Nanobody edits against a factor H binding protein-like domain

The surface this nanobody covers is a largely nonpolar stretch of beta strands and neighboring loops on a factor H binding protein-like C-terminal domain-containing protein from Neisseria weixii. All structures and outcomes here come from computer modelling, not from bench experiments.

Target sequence: MSGSFQYKGVALSSNGQGVFNYHVDFAQKTGSGEITGLKEHGHITLHKAVITDKLDSTLFQGITSKPMAGIEGKATGSNLDCNPVYRLGFFGPKAEEIAGHIEVRNQDPIHKHTYTTHPIGFSGLRQ

Starting nanobody: QVQLVESGGGLVQAGDSLRLSCAASGRTGDLFATGWFRQAPGKERERVASIIKRSGSTDYADSVKGRFTISRDNAKRTLYLQMNTLKPEDTAVYYCAAVDLYFKYYWGQGTQVTVSS

The two are predicted to dock like this:
Amino acid sequence: MSGSFQYKGVALSSNGQGVFNYHVDFAQKTGSGEITGLKEHGHITLHKAVITDKLDSTLFQGITSKPMAGIEGKATGSNLDCNPVYRLGFFGPKAEEIAGHIEVRNQDPIHKHTYTTHPIGFSGLRQ
Amino acid sequence: QVQLVESGGGLVQAGDSLRLSCAASGRTGDLFATGWFRQAPGKERERVASIIKRSGSTDYADSVKGRFTISRDNAKRTLYLQMNTLKPEDTAVYYCAAVDLYFKYYWGQGTQVTVSS
């Protein structure tokens, strides 16, 4: 797989739906993107990261086949404590789709040893 | 939030065909992938076939390749498993399964398929 491609789709949180945009450069083996439209998180940046064939394939826990490659990178945005990691995989024989998540963890300010966790899930089709 | 109901199981002879259906209801727009699993007595549940909702990309366990076909009708919100050339080894409870983009899993109650020799 060579060349550069845009992937567009949706992002889902417990509070709503946003827009997922992601750029993959298969020549340089990098990807970066953004999620917009989730009110509680503002503009989420999916920071540039490298393509790896060593991504842990716990994505979707065996309902799908293991993705052939993936990306793990840093995400920033409002209410994304500790700059969580985003993870995504490439799906389909020609990487027609990408999908993954950010696992958001927020410490309860009243119950200091308690965390709430929730994913922001996303998917996109190659344009 | 998603309910899955399987149907179409039964008792058949080796070499017969059978088609399973899985009707989905609720908030299915957030689903990423759907598939079929089976569990034979005394064995662990195994994936049989899956389909990624948006791309339609399919995958099959080696034991069913060439005999089983997963398909869907998005307008009816229904997933199908066409099972041809059935063998006694295919005897199991078959479960419809789905995963959404929140990484929540949904399972049907299962439908029994019994293949006699």

Numbering is sequential along each chain rather than by an antibody scheme. Edits are always in the nanobody, and each round is made on, and compared with, the best design so far.

Round 1. The edits are Phe32Ser, Ser50Ala and Tyr102Trp. Phe32 (CDR1) rests on the target's Phe60, Thr64, Phe91 and Ala99, Ser50 (CDR2) hydrogen-bonds to its Ile63 backbone, and Tyr102 (CDR3) covers its Leu12 and Ser13. The trio is predicted to impair binding and is dropped. No reliable complex emerges; losing a ring from a hydrophobic patch is one plausible cause.

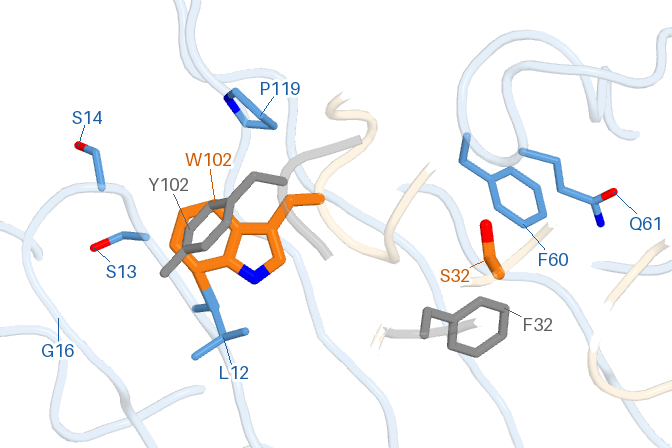
Tyr102Trp and Phe32Ser with target Leu12, Ser13 and Phe60, showing old side chains in gray, new ones in orange and target residues in blue. Each close-up shows one of several predicted models, with close polar atoms joined by dashes; the text follows the consensus of the predictions, so the two can differ.

Round 2. Thr34Ala changes a CDR1 residue that grazes the target's Ile63, while Ser55Lys replaces a CDR2 serine hydrogen-bonded to its Glu97. This pair is expected to hurt and is discarded. The model cannot place the nanobody convincingly, but lysine may fit poorly where the small serine sat.

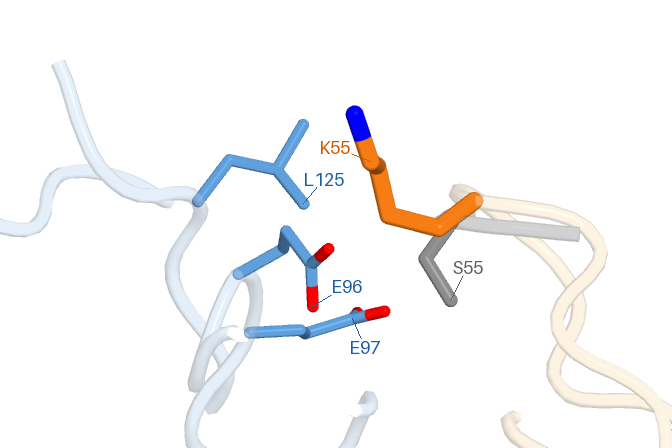
Ser55Lys beside target Glu96, Glu97 and Leu125.

Round 3. Phe32Trp alone enlarges the ring lying on the target's Phe60, Thr64, Phe91 and Ala99. Predicted binding is essentially unchanged, so the starting design stays. Tryptophan keeps these contacts except Phe60, suggesting that the patch tolerates the extra bulk.

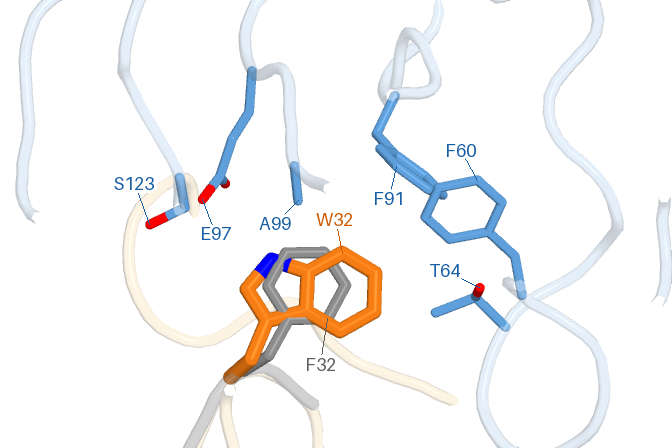
Phe32Trp among target Phe60, Thr64, Phe91 and Ala99.

Round 4. Phe32Trp, on that same patch, is paired with Tyr102Trp, where tyrosine covers the target's Leu12 and Ser13 and hydrogen-bonds to the Ser13 backbone. Together they are predicted to improve binding, and both are kept. Trp32 now hydrogen-bonds to the target's Glu97, while Trp102 bonds to its Leu12 backbone and reaches His118 and Pro119. Since Trp32 alone made no difference, the broader ring at 102 probably supplies the gain, perhaps with Trp32's cooperation.

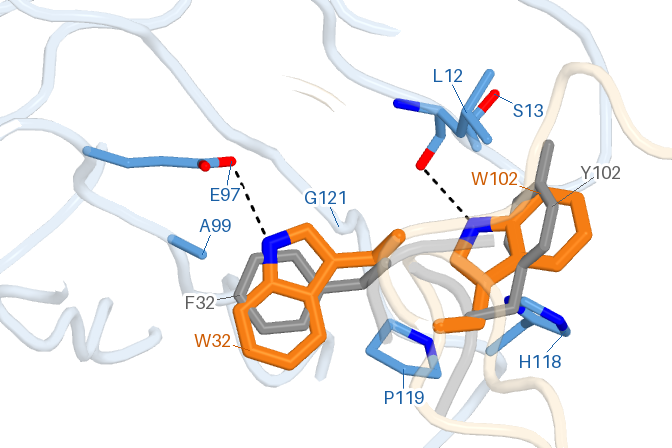
Phe32Trp and Tyr102Trp with target Leu12, Glu97, His118 and Pro119.

Round 5. Arg54Leu replaces a CDR2 arginine whose only partner at this stage is the target's Leu125. The edit is expected to help and is carried forward. Leucine lies against the target's Glu97, Ser123 and Gly124, where a compact nonpolar side chain may settle better than a long, charged one.

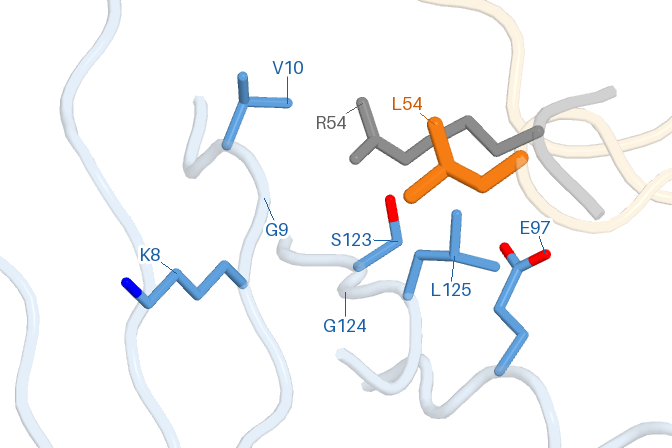
Arg54Leu near target Glu97, Ser123, Gly124 and Leu125.

Round 6. Leu54Gly removes that side chain from the target's Glu97, Ser123 and Gly124, and Ser57Gly trims a CDR2 residue skimming its Gly92 and Pro93. Binding is predicted to be severely impaired, so neither stays. There is no trustworthy arrangement to inspect, but two glycines could both cost packing and loosen the loop.

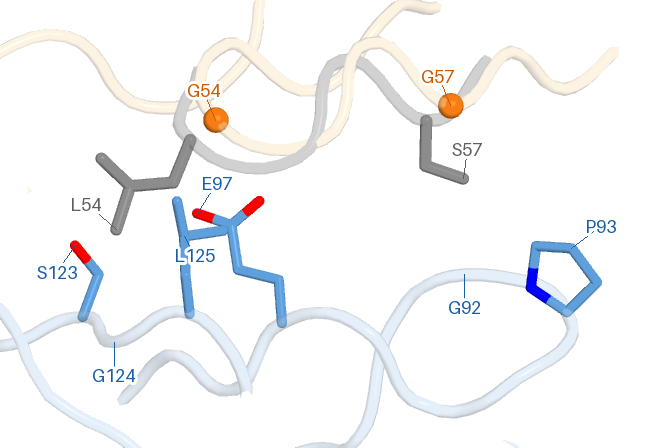
Leu54Gly and Ser57Gly with target Gly92, Pro93, Glu97 and Ser123.

Round 7. Both edits are in CDR3: Val99Leu, where valine touches the target's Ile63, and Trp102Phe, where tryptophan covers its Leu12, Ser13 and Pro119 and bonds to the backbone. The combination is predicted to improve binding and is adopted. Both new residues keep the same packing partners, while the hydrogen bonds from 102 disappear. Those bonds seem dispensable, though the contacts do not explain the gain.

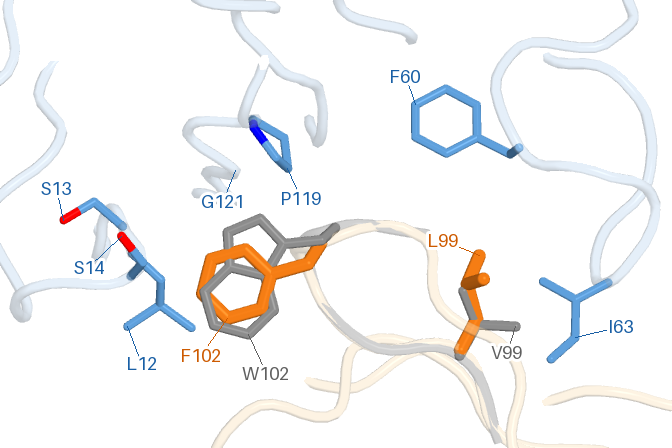
Trp102Phe and Val99Leu with target Leu12, Ser13, Ile63 and Pro119.

Round 8. This round combines Asp30Trp, Ala98Val and Tyr105His. Asp30 (CDR1) touches the target's Leu12, Ala98 (CDR3) brushes its Ile63, and Tyr105 (CDR3) packs against and hydrogen-bonds to its Gln61 and Ile63. The set is expected to hurt and is left behind. His105 retains only the Ile63 packing, and the two larger residues find no new partners. The lost bonds may matter, but no edit is isolated.

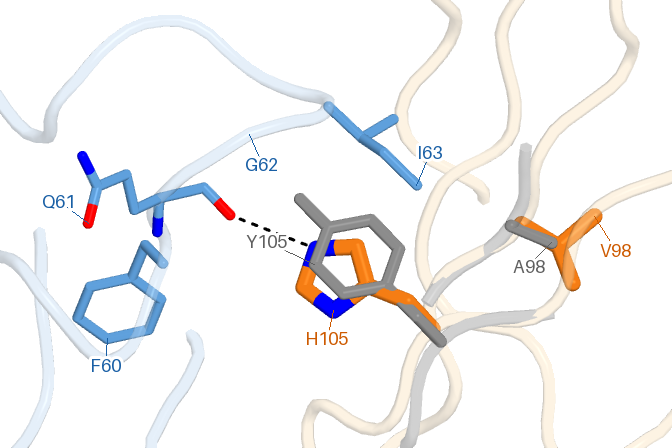
Tyr105His and Ala98Val beside target Phe60, Gln61 and Ile63.

Round 9. Asp30Ser and Tyr105Lys revisit the positions touching the target's Leu12 and its Gln61 and Ile63, joined by Lys104Asn, a CDR3 position with no lasting contact. These are predicted to improve binding greatly, and all are kept. Ser30 hardly reaches Leu12, Asn104 stays clear, and Lys105 holds just the bond to the Gln61 backbone. The nanobody's framework Trp107 now meets Ile63, perhaps because the tyrosine ring is gone, although the credit cannot be divided.

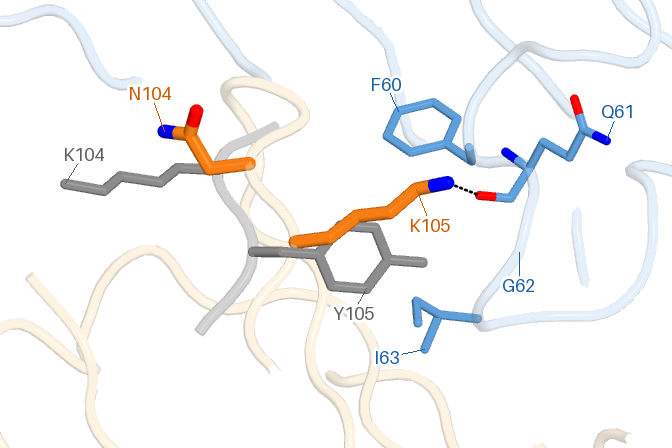
Tyr105Lys and Lys104Asn near target Gln61, Gly62 and Ile63.

Round 10. Ala97Leu enlarges a CDR3 residue at the fringe of the target's Ile63, and Phe102Tyr adds a hydroxyl to the ring on its Leu12, Ser13 and Pro119. The pair is expected to hurt badly and is rejected. Tyr102 keeps that packing and bonds to the Ser13 backbone, but the nanobody's Lys105 and Trp107 lose hold of the target's loop. Leu97 gains nothing and may disturb its neighbors.

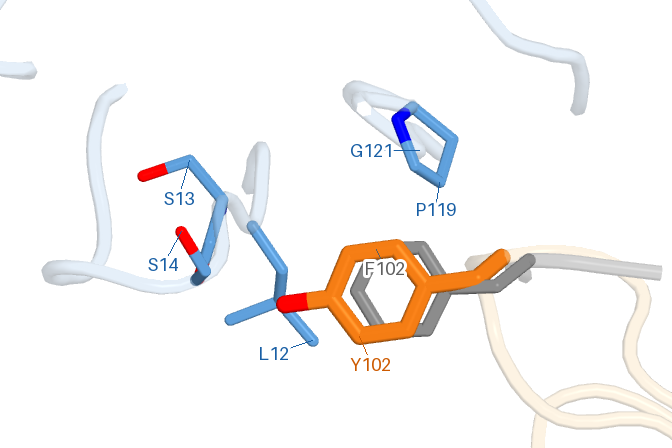
Phe102Tyr against target Leu12, Ser13 and Pro119.

Round 11. Trp32Tyr changes the ring that covers the target's Phe60, Thr64, Phe91 and Ala99 and bonds to its Glu97; Phe102Leu changes the one on Leu12, Ser13 and Pro119. The swaps are predicted to impair binding sharply and are not kept. Tyr32 loses Thr64, Phe91 and the hydrogen bond, and Leu102 misses Pro119. Either replacement may be too small.

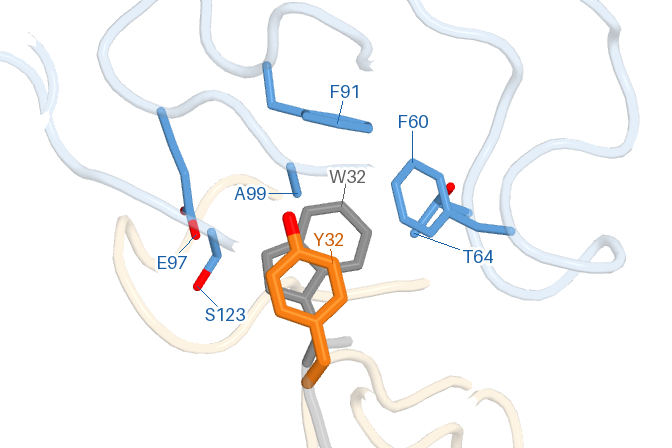
Trp32Tyr among target Phe60, Thr64, Phe91 and Glu97.

Round 12. Ser55Arg alone replaces the serine that bonds to the target's Glu97 through both side chain and backbone. This is expected to hurt a great deal, so serine stays. Arginine keeps only the backbone bond and lies along the target's Glu96 and Leu125. As round 2 hinted, a short hydrogen-bond donor seems to suit this spot better than a positive charge.

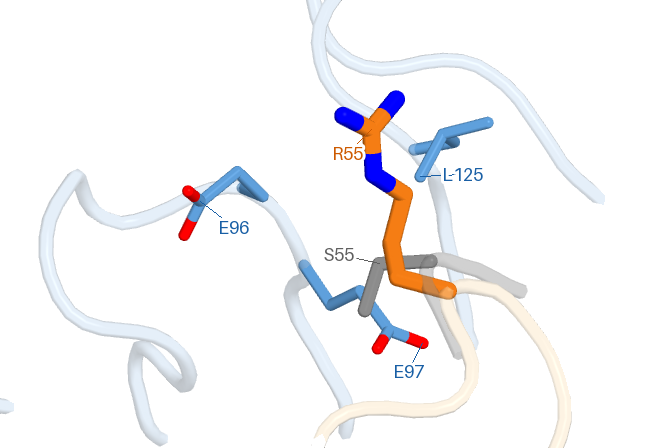
Ser55Arg beside target Glu96, Glu97 and Leu125.

Round 13. The edits are Gly35Phe, Leu101His and Phe103His. Gly35 (CDR1) barely reaches the target's Ile63, while in CDR3 Leu101 sits on its Leu12 and Gly121 through Ser123, and Phe103 on its Leu59, Phe60 and His101. They are predicted to impair binding heavily and are abandoned. No dependable complex forms; polar rings on greasy surfaces, or crowding at 35, could be responsible.

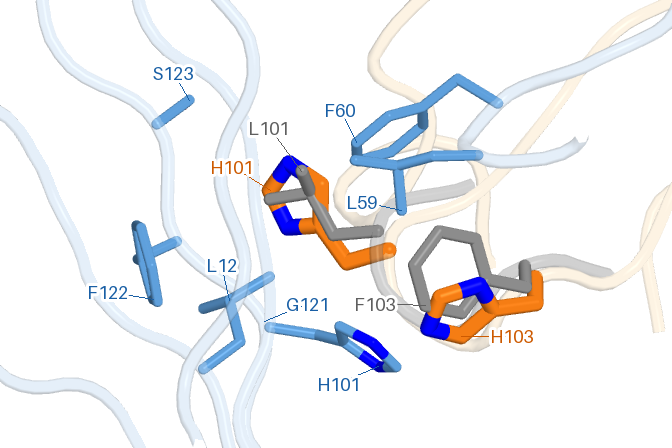
Leu101His and Phe103His, laid onto the earlier design's pose, with target Leu12, Leu59, Phe60 and Gly121.

Round 14. Leu54Asn, Gly56Leu and Phe102Thr come together. Leu54 spans the target's Glu97 and Ser123 through Leu125, Gly56 (CDR2) grazes Glu97, and Phe102 covers Leu12, Ser13 and Pro119. The changes are expected to hurt considerably and are set aside. Asn54 bonds to Glu97 but loses Ser123 and Gly124, Leu56 finds no steady partner, and Thr102 falls short of Pro119. Reduced nonpolar coverage is a likely contributor.

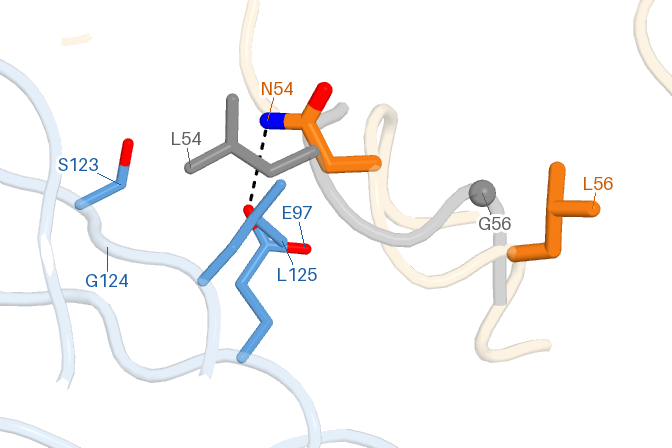
Leu54Asn and Gly56Leu near target Glu97, Ser123 and Leu125.

Round 15. Leu101Phe alone alters the side chain seated on the target's Leu12, Gly121, Phe122 and Ser123. It is predicted to impair binding strongly, so leucine remains. The ring picks up the target's Val10 but loses Phe122, and the nanobody's Trp107 leaves Ile63. Shape apparently counts here as well as hydrophobicity.

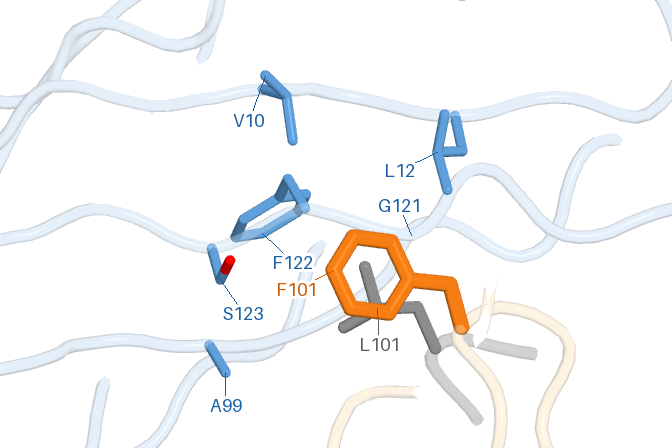
Leu101Phe with target Val10, Leu12, Gly121 and Phe122.

Round 16. Leu101Ala shrinks that same side chain, while Ile52Leu reshapes a CDR2 residue touching the target's Phe91 and Glu97. The two are expected to hurt and are dropped. Leu52 keeps its partners and adds the target's Thr64, whereas Ala101 reaches only Leu12, making the vacated space the likelier cause.

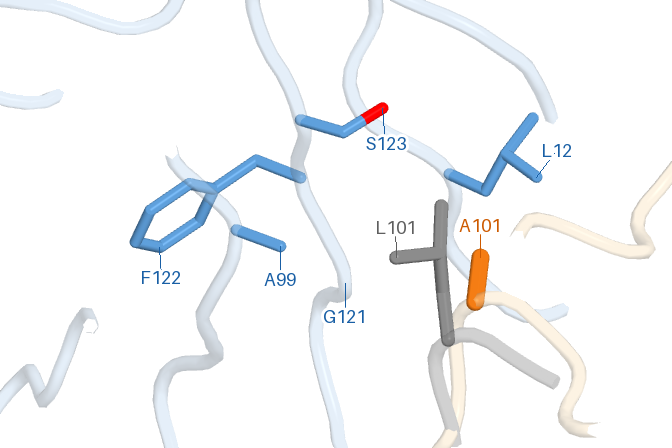
Leu101Ala with target Leu12, Gly121, Phe122 and Ser123.

The best design overall comes from round 9 and carries Asp30Ser, Phe32Trp, Arg54Leu, Val99Leu, Tyr102Phe, Lys104Asn and Tyr105Lys. It is predicted to bind far better than the start, with a confidently modelled interface.

Final nanobody: QVQLVESGGGLVQAGDSLRLSCAASGRTGSLWATGWFRQAPGKERERVASIIKLSGSTDYADSVKGRFTISRDNAKRTLYLQMNTLKPEDTAVYYCAALDLFFNKYWGQGTQVTVSS

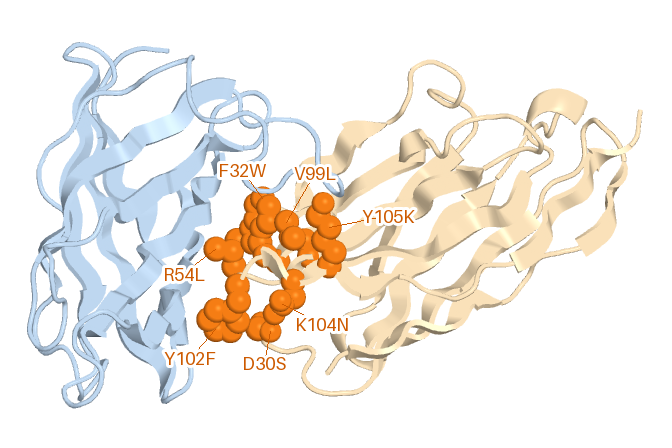
The final complex, with the target pale blue, the nanobody pale orange and side chains that differ from the start as orange spheres.

For this target, the predictions favor well-fitted hydrophobic side chains backed by a few hydrogen bonds. The nanobody's Trp32 covers the target's Phe60 and Phe91 while bonding to its Glu97. On the strands, the preferred nanobody residues are leucine at 54 and 101, a small hydroxyl at 55 for Glu97, and a ring at 102 that reaches the target's Pro119. Phe103 lies on the target's Leu59 and Phe60, while Phe37, Leu99 and Trp107 surround its Ile63 and Lys105 bonds to its Gln61 backbone.

The predictions most clearly disfavor arginine at nanobody position 55 and phenylalanine at 101. Less certainly, since those edits came in groups, they argue against shrinking 32, 54, 101 or 102, putting polar residues on the hydrophobic patches, and adding bulk at 35, 97 or 98.